Side-chain substitutions in a minibinder directed at a Rheinheimera response regulator

A phenylalanine on one helix of the target, a response regulator from Rheinheimera, presented its aromatic ring to an 87-residue minibinder, with two isoleucines nearby. All structures and effects on binding described here were inferred by computation, and none was observed experimentally.

Target sequence, possibly a single domain of the protein: MTVRVLILDDSKICRIFLANYLQDLLPKAQIIQAESGDDAVAQAAKNDIQLAILDYNVPDLTGLLVANKIRQSQPGCELALLTANLMRSVEEQAEESGVRYYRKPITADVTRQILQDSHFI

Starting binder sequence: NYLLALGASKELEERVKIILKAVEKVPPDALIKVILKSFPSFDEIWKFMAEAFKKAPPELKAALQKFFIELHKAVKKKEKEEAARNQ

Predicted structure:
Amino acid sequence: MTVRVLILDDSKICRIFLANYLQDLLPKAQIIQAESGDDAVAQAAKNDIQLAILDYNVPDLTGLLVANKIRQSQPGCELALLTANLMRSVEEQAEESGVRYYRKPITADVTRQILQDSHFI
Amino acid sequence: NYLLALGASKELEERVKIILKAVEKVPPDALIKVILKSFPSFDEIWKFMAEAFKKAPPELKAALQKFFIELHKAVKKKEKEEAARNQ
């Protein structure tokens, strides 16, 4: 079974780092990159996604709204918010919505934690 | 000399090999100046960052990531300056 991981971040450098850490930890994973919330939702509508790692601050939607839309179409998809946004209200809303909250910077350690918490490693 | 080699480099693979040896040994601002001066386009700088990060051994990735964050800032600043000049 191919693990498909969707990453959403409007920053190309962030996507480069995260995709690379994911590939190191799950060499056979297919990584799908999105730079906007609408693109992420569209990719999730046409691909079977096992994990979505979403930045909160993207230009068109919030990462939490994207997570909720993905859950509607793929209820088995693991959802993680990975963001520089430190507001406690965002963290609390994510957790209440079943979306785990993780803080940037993007590192091997945080990427490993996301994969462990999602039961892929 | 890593700065001279990087400035003279013409191939992606060569540039990647040099930065992987130089990133912890040469001051970041000196490396950034050479890259911005010598690399032919912003697109080539993006390809360079992606390939170097992909090929870096795990123990080097944190240092390389820190450097690439600074390089990215310098690239964005230069892009803004060029866009403003063209208005």

That phenylalanine, F17, shared the helical part of the target site with K12, I13, C14, I16, N20 and Y21, while D10, S11, P105 and I106 lay in loops. The binder approached with its fourth and fifth helices. From helix 4, W46 lay against target K12, I13 and I16, M49 against I13, A50 against I16, and F53 against F17, N20 and Y21. From helix 5, Q65, F68 and I69 met target F17, and H72 met I13. Binder Q65 also hydrogen-bonded to Y21 and the backbone of I106, while binder K61 formed a hydrogen bond to N20 and a salt bridge with D24. Every substitution was made in the binder, and each variant was built from, and compared with, the best design so far.

Variant 1, F to R at position 53, was predicted to weaken binding greatly. The phenylalanine had rested against target F17, N20 and Y21, whereas with arginine the binder could not be placed reliably on the target. A flexible, charged side chain was probably a poor replacement for a nonpolar ring among aromatic neighbors.

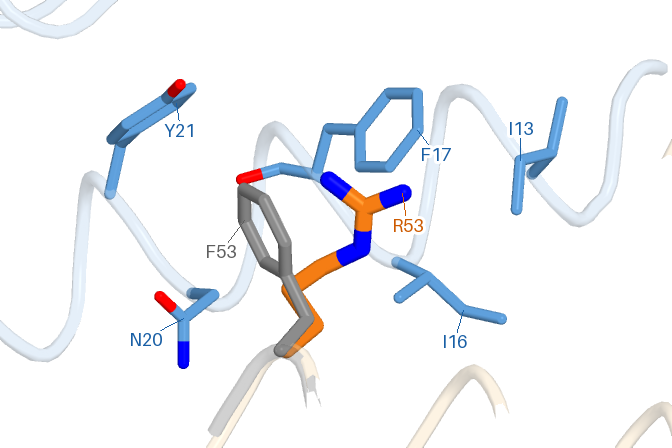
F to R at position 53, laid onto the earlier design's pose, with the old side chain in gray, the new one in orange and target I13, I16, F17, N20 and Y21 in blue. Dashes in these pictures mark polar contacts in a single prediction; the text goes by what most predictions agree on, which may be fewer bonds.

Variant 2 combined K to E at position 47, I to L at position 69 and H to E at position 72, and its predicted affinity was higher. Position 47 had no lasting contact with the target in either form. L69 kept the contact with target F17 and added I13. Where H72 had only leaned on I13, E72 touched both S11 and I13 and hydrogen-bonded to S11 and the backbone of K12 and I13. A carboxylate is well suited to accepting bonds from backbone amides exposed at the start of a helix, although the gain could not be assigned to any single substitution. Elsewhere, binder W46 lost I13 and I16, and K61 lost its salt bridge. All three substitutions were carried forward.

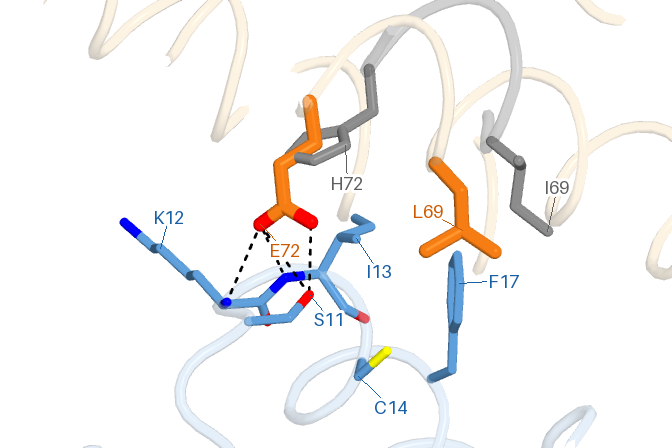
H to E at position 72 and I to L at position 69, with target S11, K12, I13, C14 and F17.

In variant 3, F to W at position 68 lowered predicted affinity sharply. Both rings lay against target I13 and F17, so the contacts alone did not explain the loss. The larger indole may have fitted poorly in a space that suited a phenyl ring.

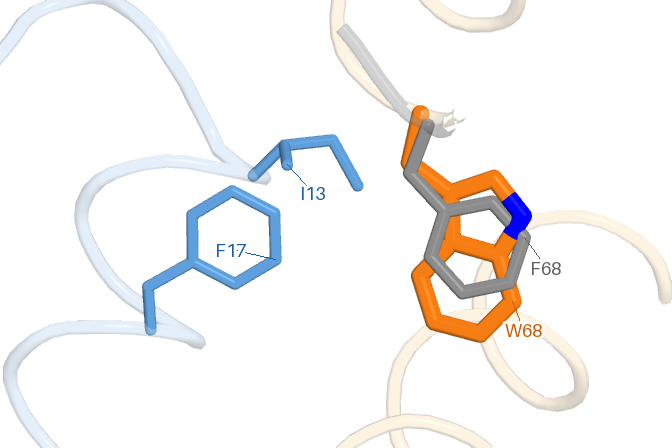
F to W at position 68, with target I13 and F17.

Variant 4, K to R at position 54, left predicted affinity essentially unchanged. Both side chains only grazed target N20, as might be expected of two long, positively charged residues at the edge of the interface. Lysine was retained.

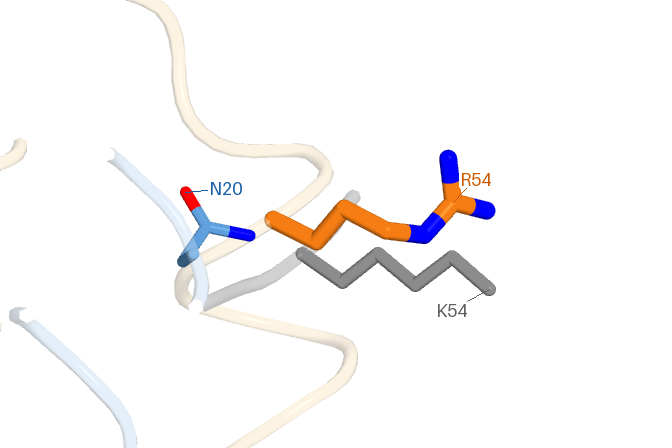
K to R at position 54, with target N20.

With F to R at position 68, variant 5 was predicted to bind far more weakly. The ring that had met target I13 and F17 was gone, and no dependable arrangement of the complex emerged. Burying a charge against these nonpolar side chains would probably be costly.

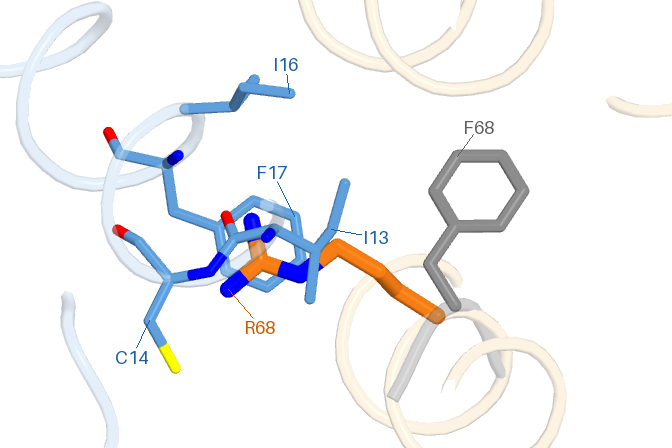
F to R at position 68, laid onto the earlier design's pose, with target I13, C14, I16 and F17.

Variant 6 changed L to K at position 69, with little effect on predicted affinity. Like leucine, lysine touched target I13 and F17, and it also reached C14 and hydrogen-bonded to S11. Its hydrocarbon stem could apparently stand in for leucine while its charged tip found a polar partner. The added contacts brought no predicted advantage, and leucine stayed.

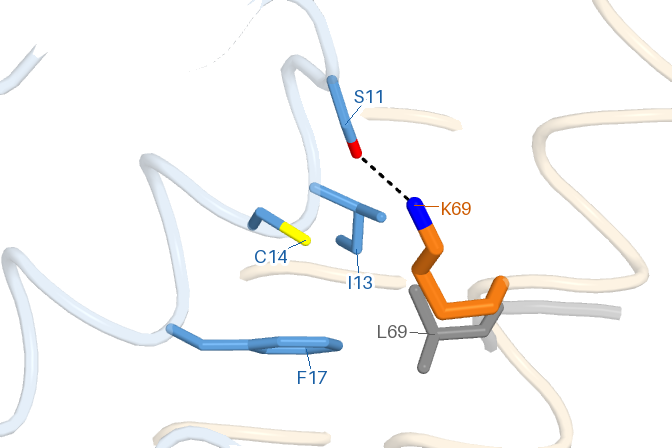
L to K at position 69, with target S11, I13, C14 and F17.

Variant 7, W to Y at position 46, was predicted to strengthen binding. Tryptophan and tyrosine each lay against target K12, whose long side chain offers a surface for an aromatic ring. The smaller, more polar ring may have sat more comfortably there, but the contacts showed no difference. This variant became the best design so far.

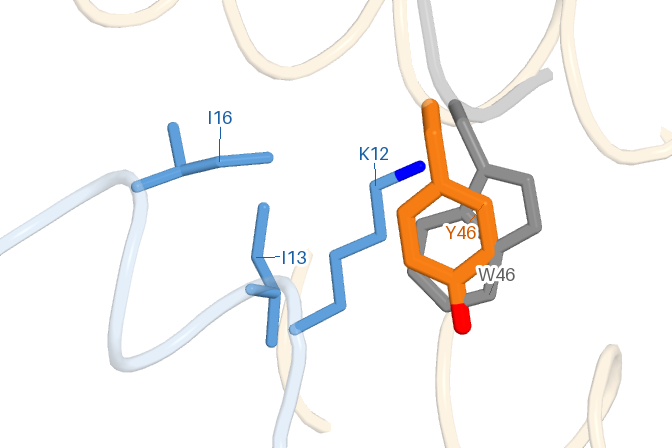
W to Y at position 46, with target K12, I13 and I16.

Variant 8 carried Y to I at position 46, F to Y at position 53 and K to E at position 76, and predicted affinity was much lower. I46 still touched target K12. Y53 kept F17 and Y21 and gained a hydrogen bond to Y21, but lost N20. K76 had brushed target D10 and S11, whereas E76 made no persistent contact, and binder Q65 newly rested against I106. Losing the ring at 46, accommodating a hydroxyl at 53 or bringing a negative charge near D10 could each have contributed, and their effects could not be separated.

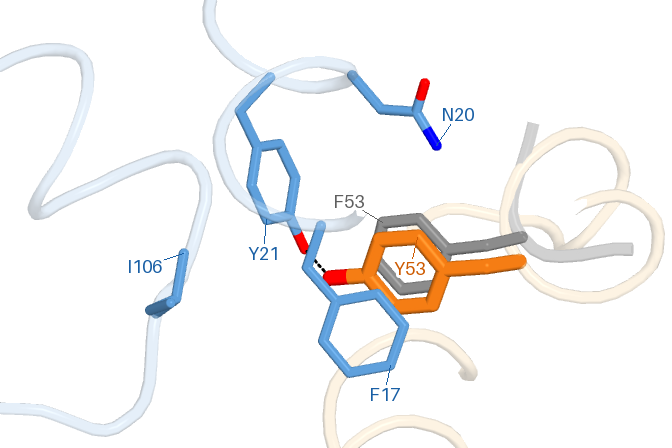
F to Y at position 53, with target F17, N20, Y21 and I106.

In variant 9, K to W at position 54 was predicted to weaken binding. Lysine had only skimmed target N20, while tryptophan pressed against N20 and Q23, and binder K61 lost its contact with Y21. A bulky ring on this polar rim may have disturbed neighboring interactions, which the flexible lysine and arginine could avoid.

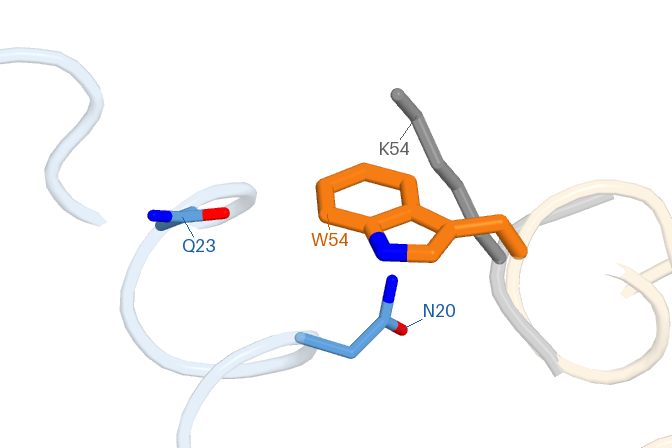
K to W at position 54, with target N20 and Q23.

Predicted affinity held roughly level in variant 10, E to K at position 79. Neither residue engaged the target consistently, which probably explained why reversing the charge in this part of helix 5 mattered so little. Glutamate was kept.

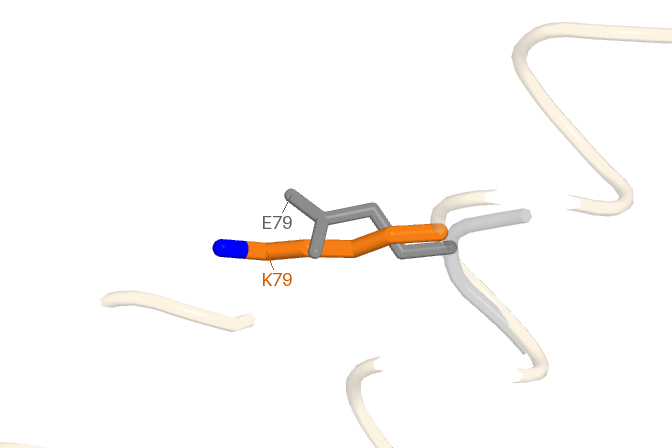
E to K at position 79, with no target residue close enough to be drawn.

Variant 11 joined A to H at position 50, F to L at position 53 and K to G at position 61, and was predicted to weaken binding severely. H50 touched target I16, as alanine had. L53 kept F17 but traded N20 and Y21 for I13 and I16. G61, lacking a side chain, lost the hydrogen bond to N20 and the contact with Y21, and only came near F17. Binder F68 also lost F17, and E72 lost its bond to the backbone of I13. The binder seemed to have loosened its hold around N20 and Y21, and glycine may have destabilized helix 5, but no one substitution could be held responsible.

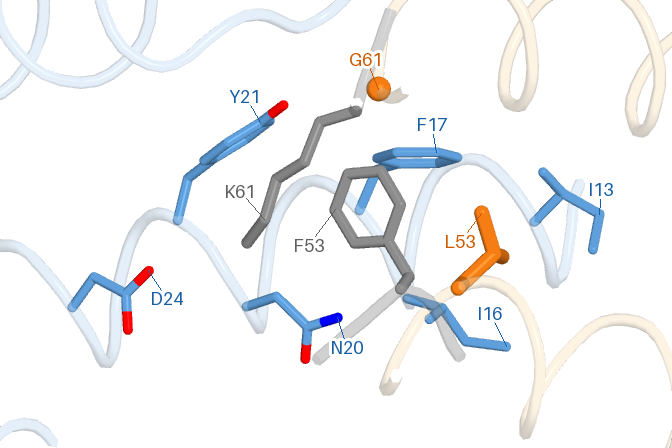
F to L at position 53 and K to G at position 61, with target I13, I16, F17, N20, Y21 and D24.

For variant 12, Q to T at position 65, predicted affinity fell steeply. Threonine preserved the contact with target F17 but not the hydrogen bond to the backbone of I106. It was probably too short to reach that loop, which glutamine had bonded to while also lying against the ring.

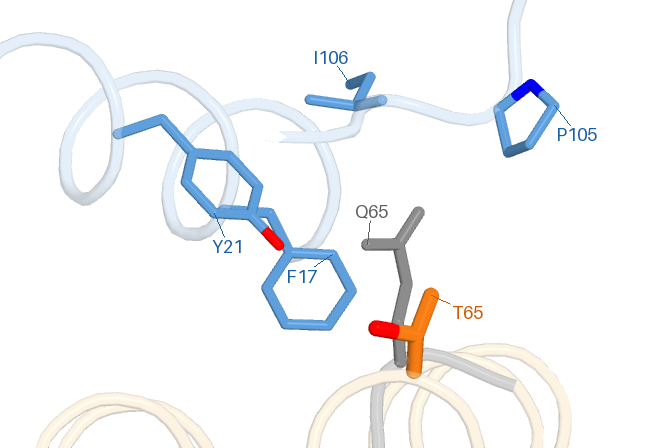
Q to T at position 65, with target F17, Y21, P105 and I106.

Variant 13, V to I at position 75, had higher predicted affinity. Neither residue was in sustained contact with the target, so the interface offered no direct explanation. Isoleucine might have improved the binder's own packing or steadied helix 5. The substitution was carried forward.

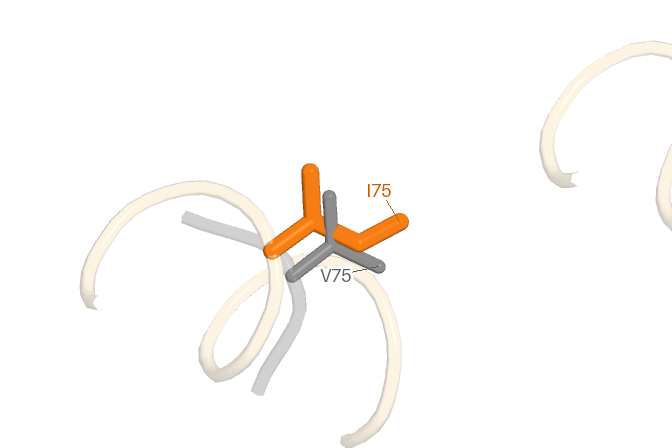
V to I at position 75, with no target residue close enough to be drawn.

In variant 14, E to N at binder position 13 made no appreciable difference to predicted binding. This position lay in helix 2, outside the two contacting helices, and neither side chain held a contact with the target. The substitution was not adopted.

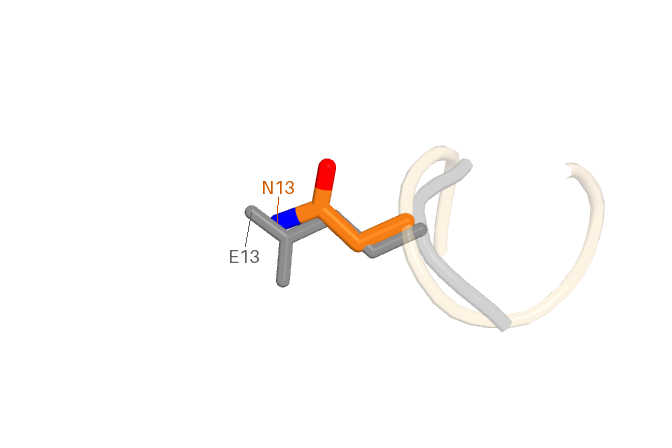
E to N at binder position 13, with no target residue close enough to be drawn.

Variant 15 changed F to Y at position 68, and predicted affinity was far lower. Tyrosine met the same target residues, I13 and F17, and differed only by a hydroxyl. Together with the tryptophan and arginine variants, this suggested a snug, nonpolar space with little tolerance for added bulk or polarity.

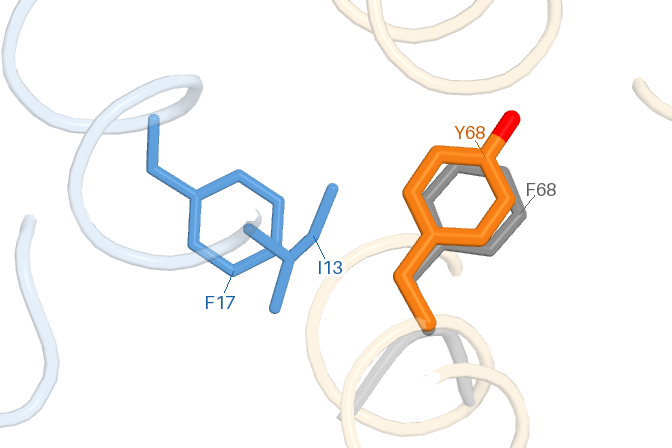
F to Y at position 68, with target I13 and F17.

Variant 16, A to L at position 50, was predicted to reduce affinity. Leucine touched target I16, as alanine had, and gained no new partner. Helix 4 probably passed close enough to I16 for a methyl group to suffice, a reading compatible with the earlier variant that contained histidine here.

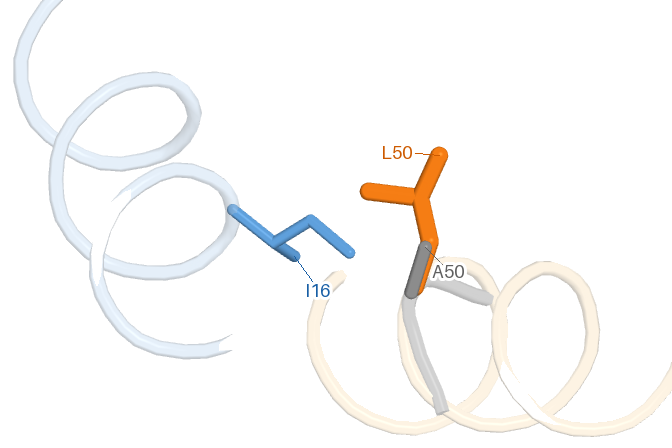
A to L at position 50, with target I16.

With K to S at position 76, variant 17 had about the same predicted affinity. In the best design so far, K76 hydrogen-bonded to the backbone of target D10, whereas serine made no regular contact. This peripheral bond therefore appeared to contribute little, and lysine was retained.

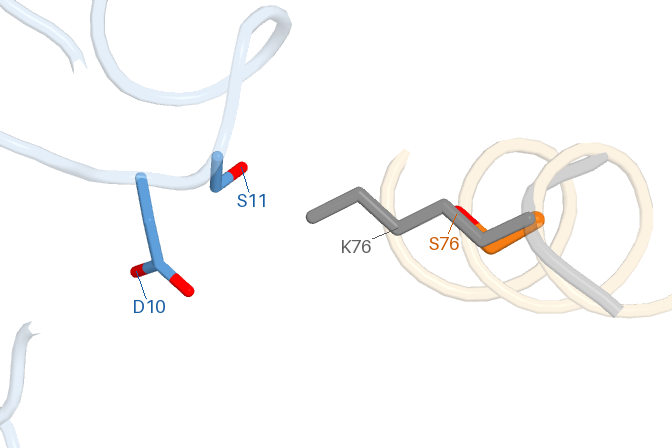
K to S at position 76, with target D10 and S11.

The best design overall was variant 13, which differed from the start by Y46, E47, L69, E72 and I75. Its predicted affinity was far higher than that of the starting design, and its interface was modelled with confidence.

Final binder sequence: NYLLALGASKELEERVKIILKAVEKVPPDALIKVILKSFPSFDEIYEFMAEAFKKAPPELKAALQKFFLELEKAIKKKEKEEAARNQ

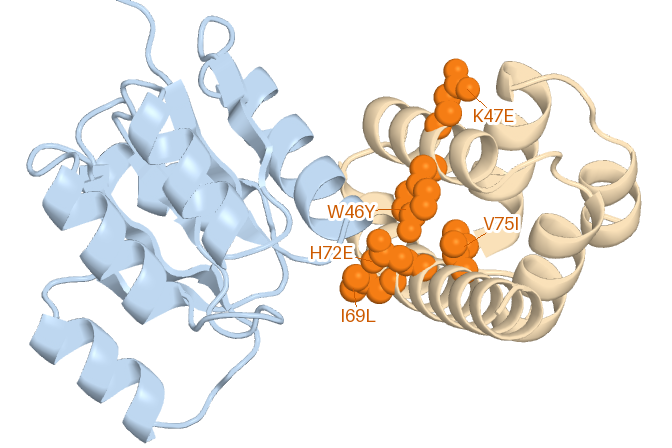
The whole final complex, with the target in pale blue, the binder in pale orange and the side chains that differ from the start as orange spheres.

Taken together, the predictions favored a closely fitted nonpolar center over target I13, I16 and F17, with phenylalanine at binder positions 53 and 68, a small alanine at 50, and M49, which was never varied, beside I13. Around it they favored glutamine at 65 to reach the backbone of I106, and tyrosine over tryptophan at 46 against K12. Glutamate at 72, bonded to S11 and the adjoining backbone, and lysine at 61, bonded to N20, belonged to the favored interface, although neither was tested alone. Isoleucine was preferred to valine at 75 without touching the target. Position 69 accepted leucine or lysine, and binder positions 13, 76 and 79 tolerated the single substitutions tried. The predictions argued against arginine at 53 or 68, a larger or more polar ring at 68, extra bulk at 50, tryptophan at 54, and a side chain at 65 too short to reach the target's loop.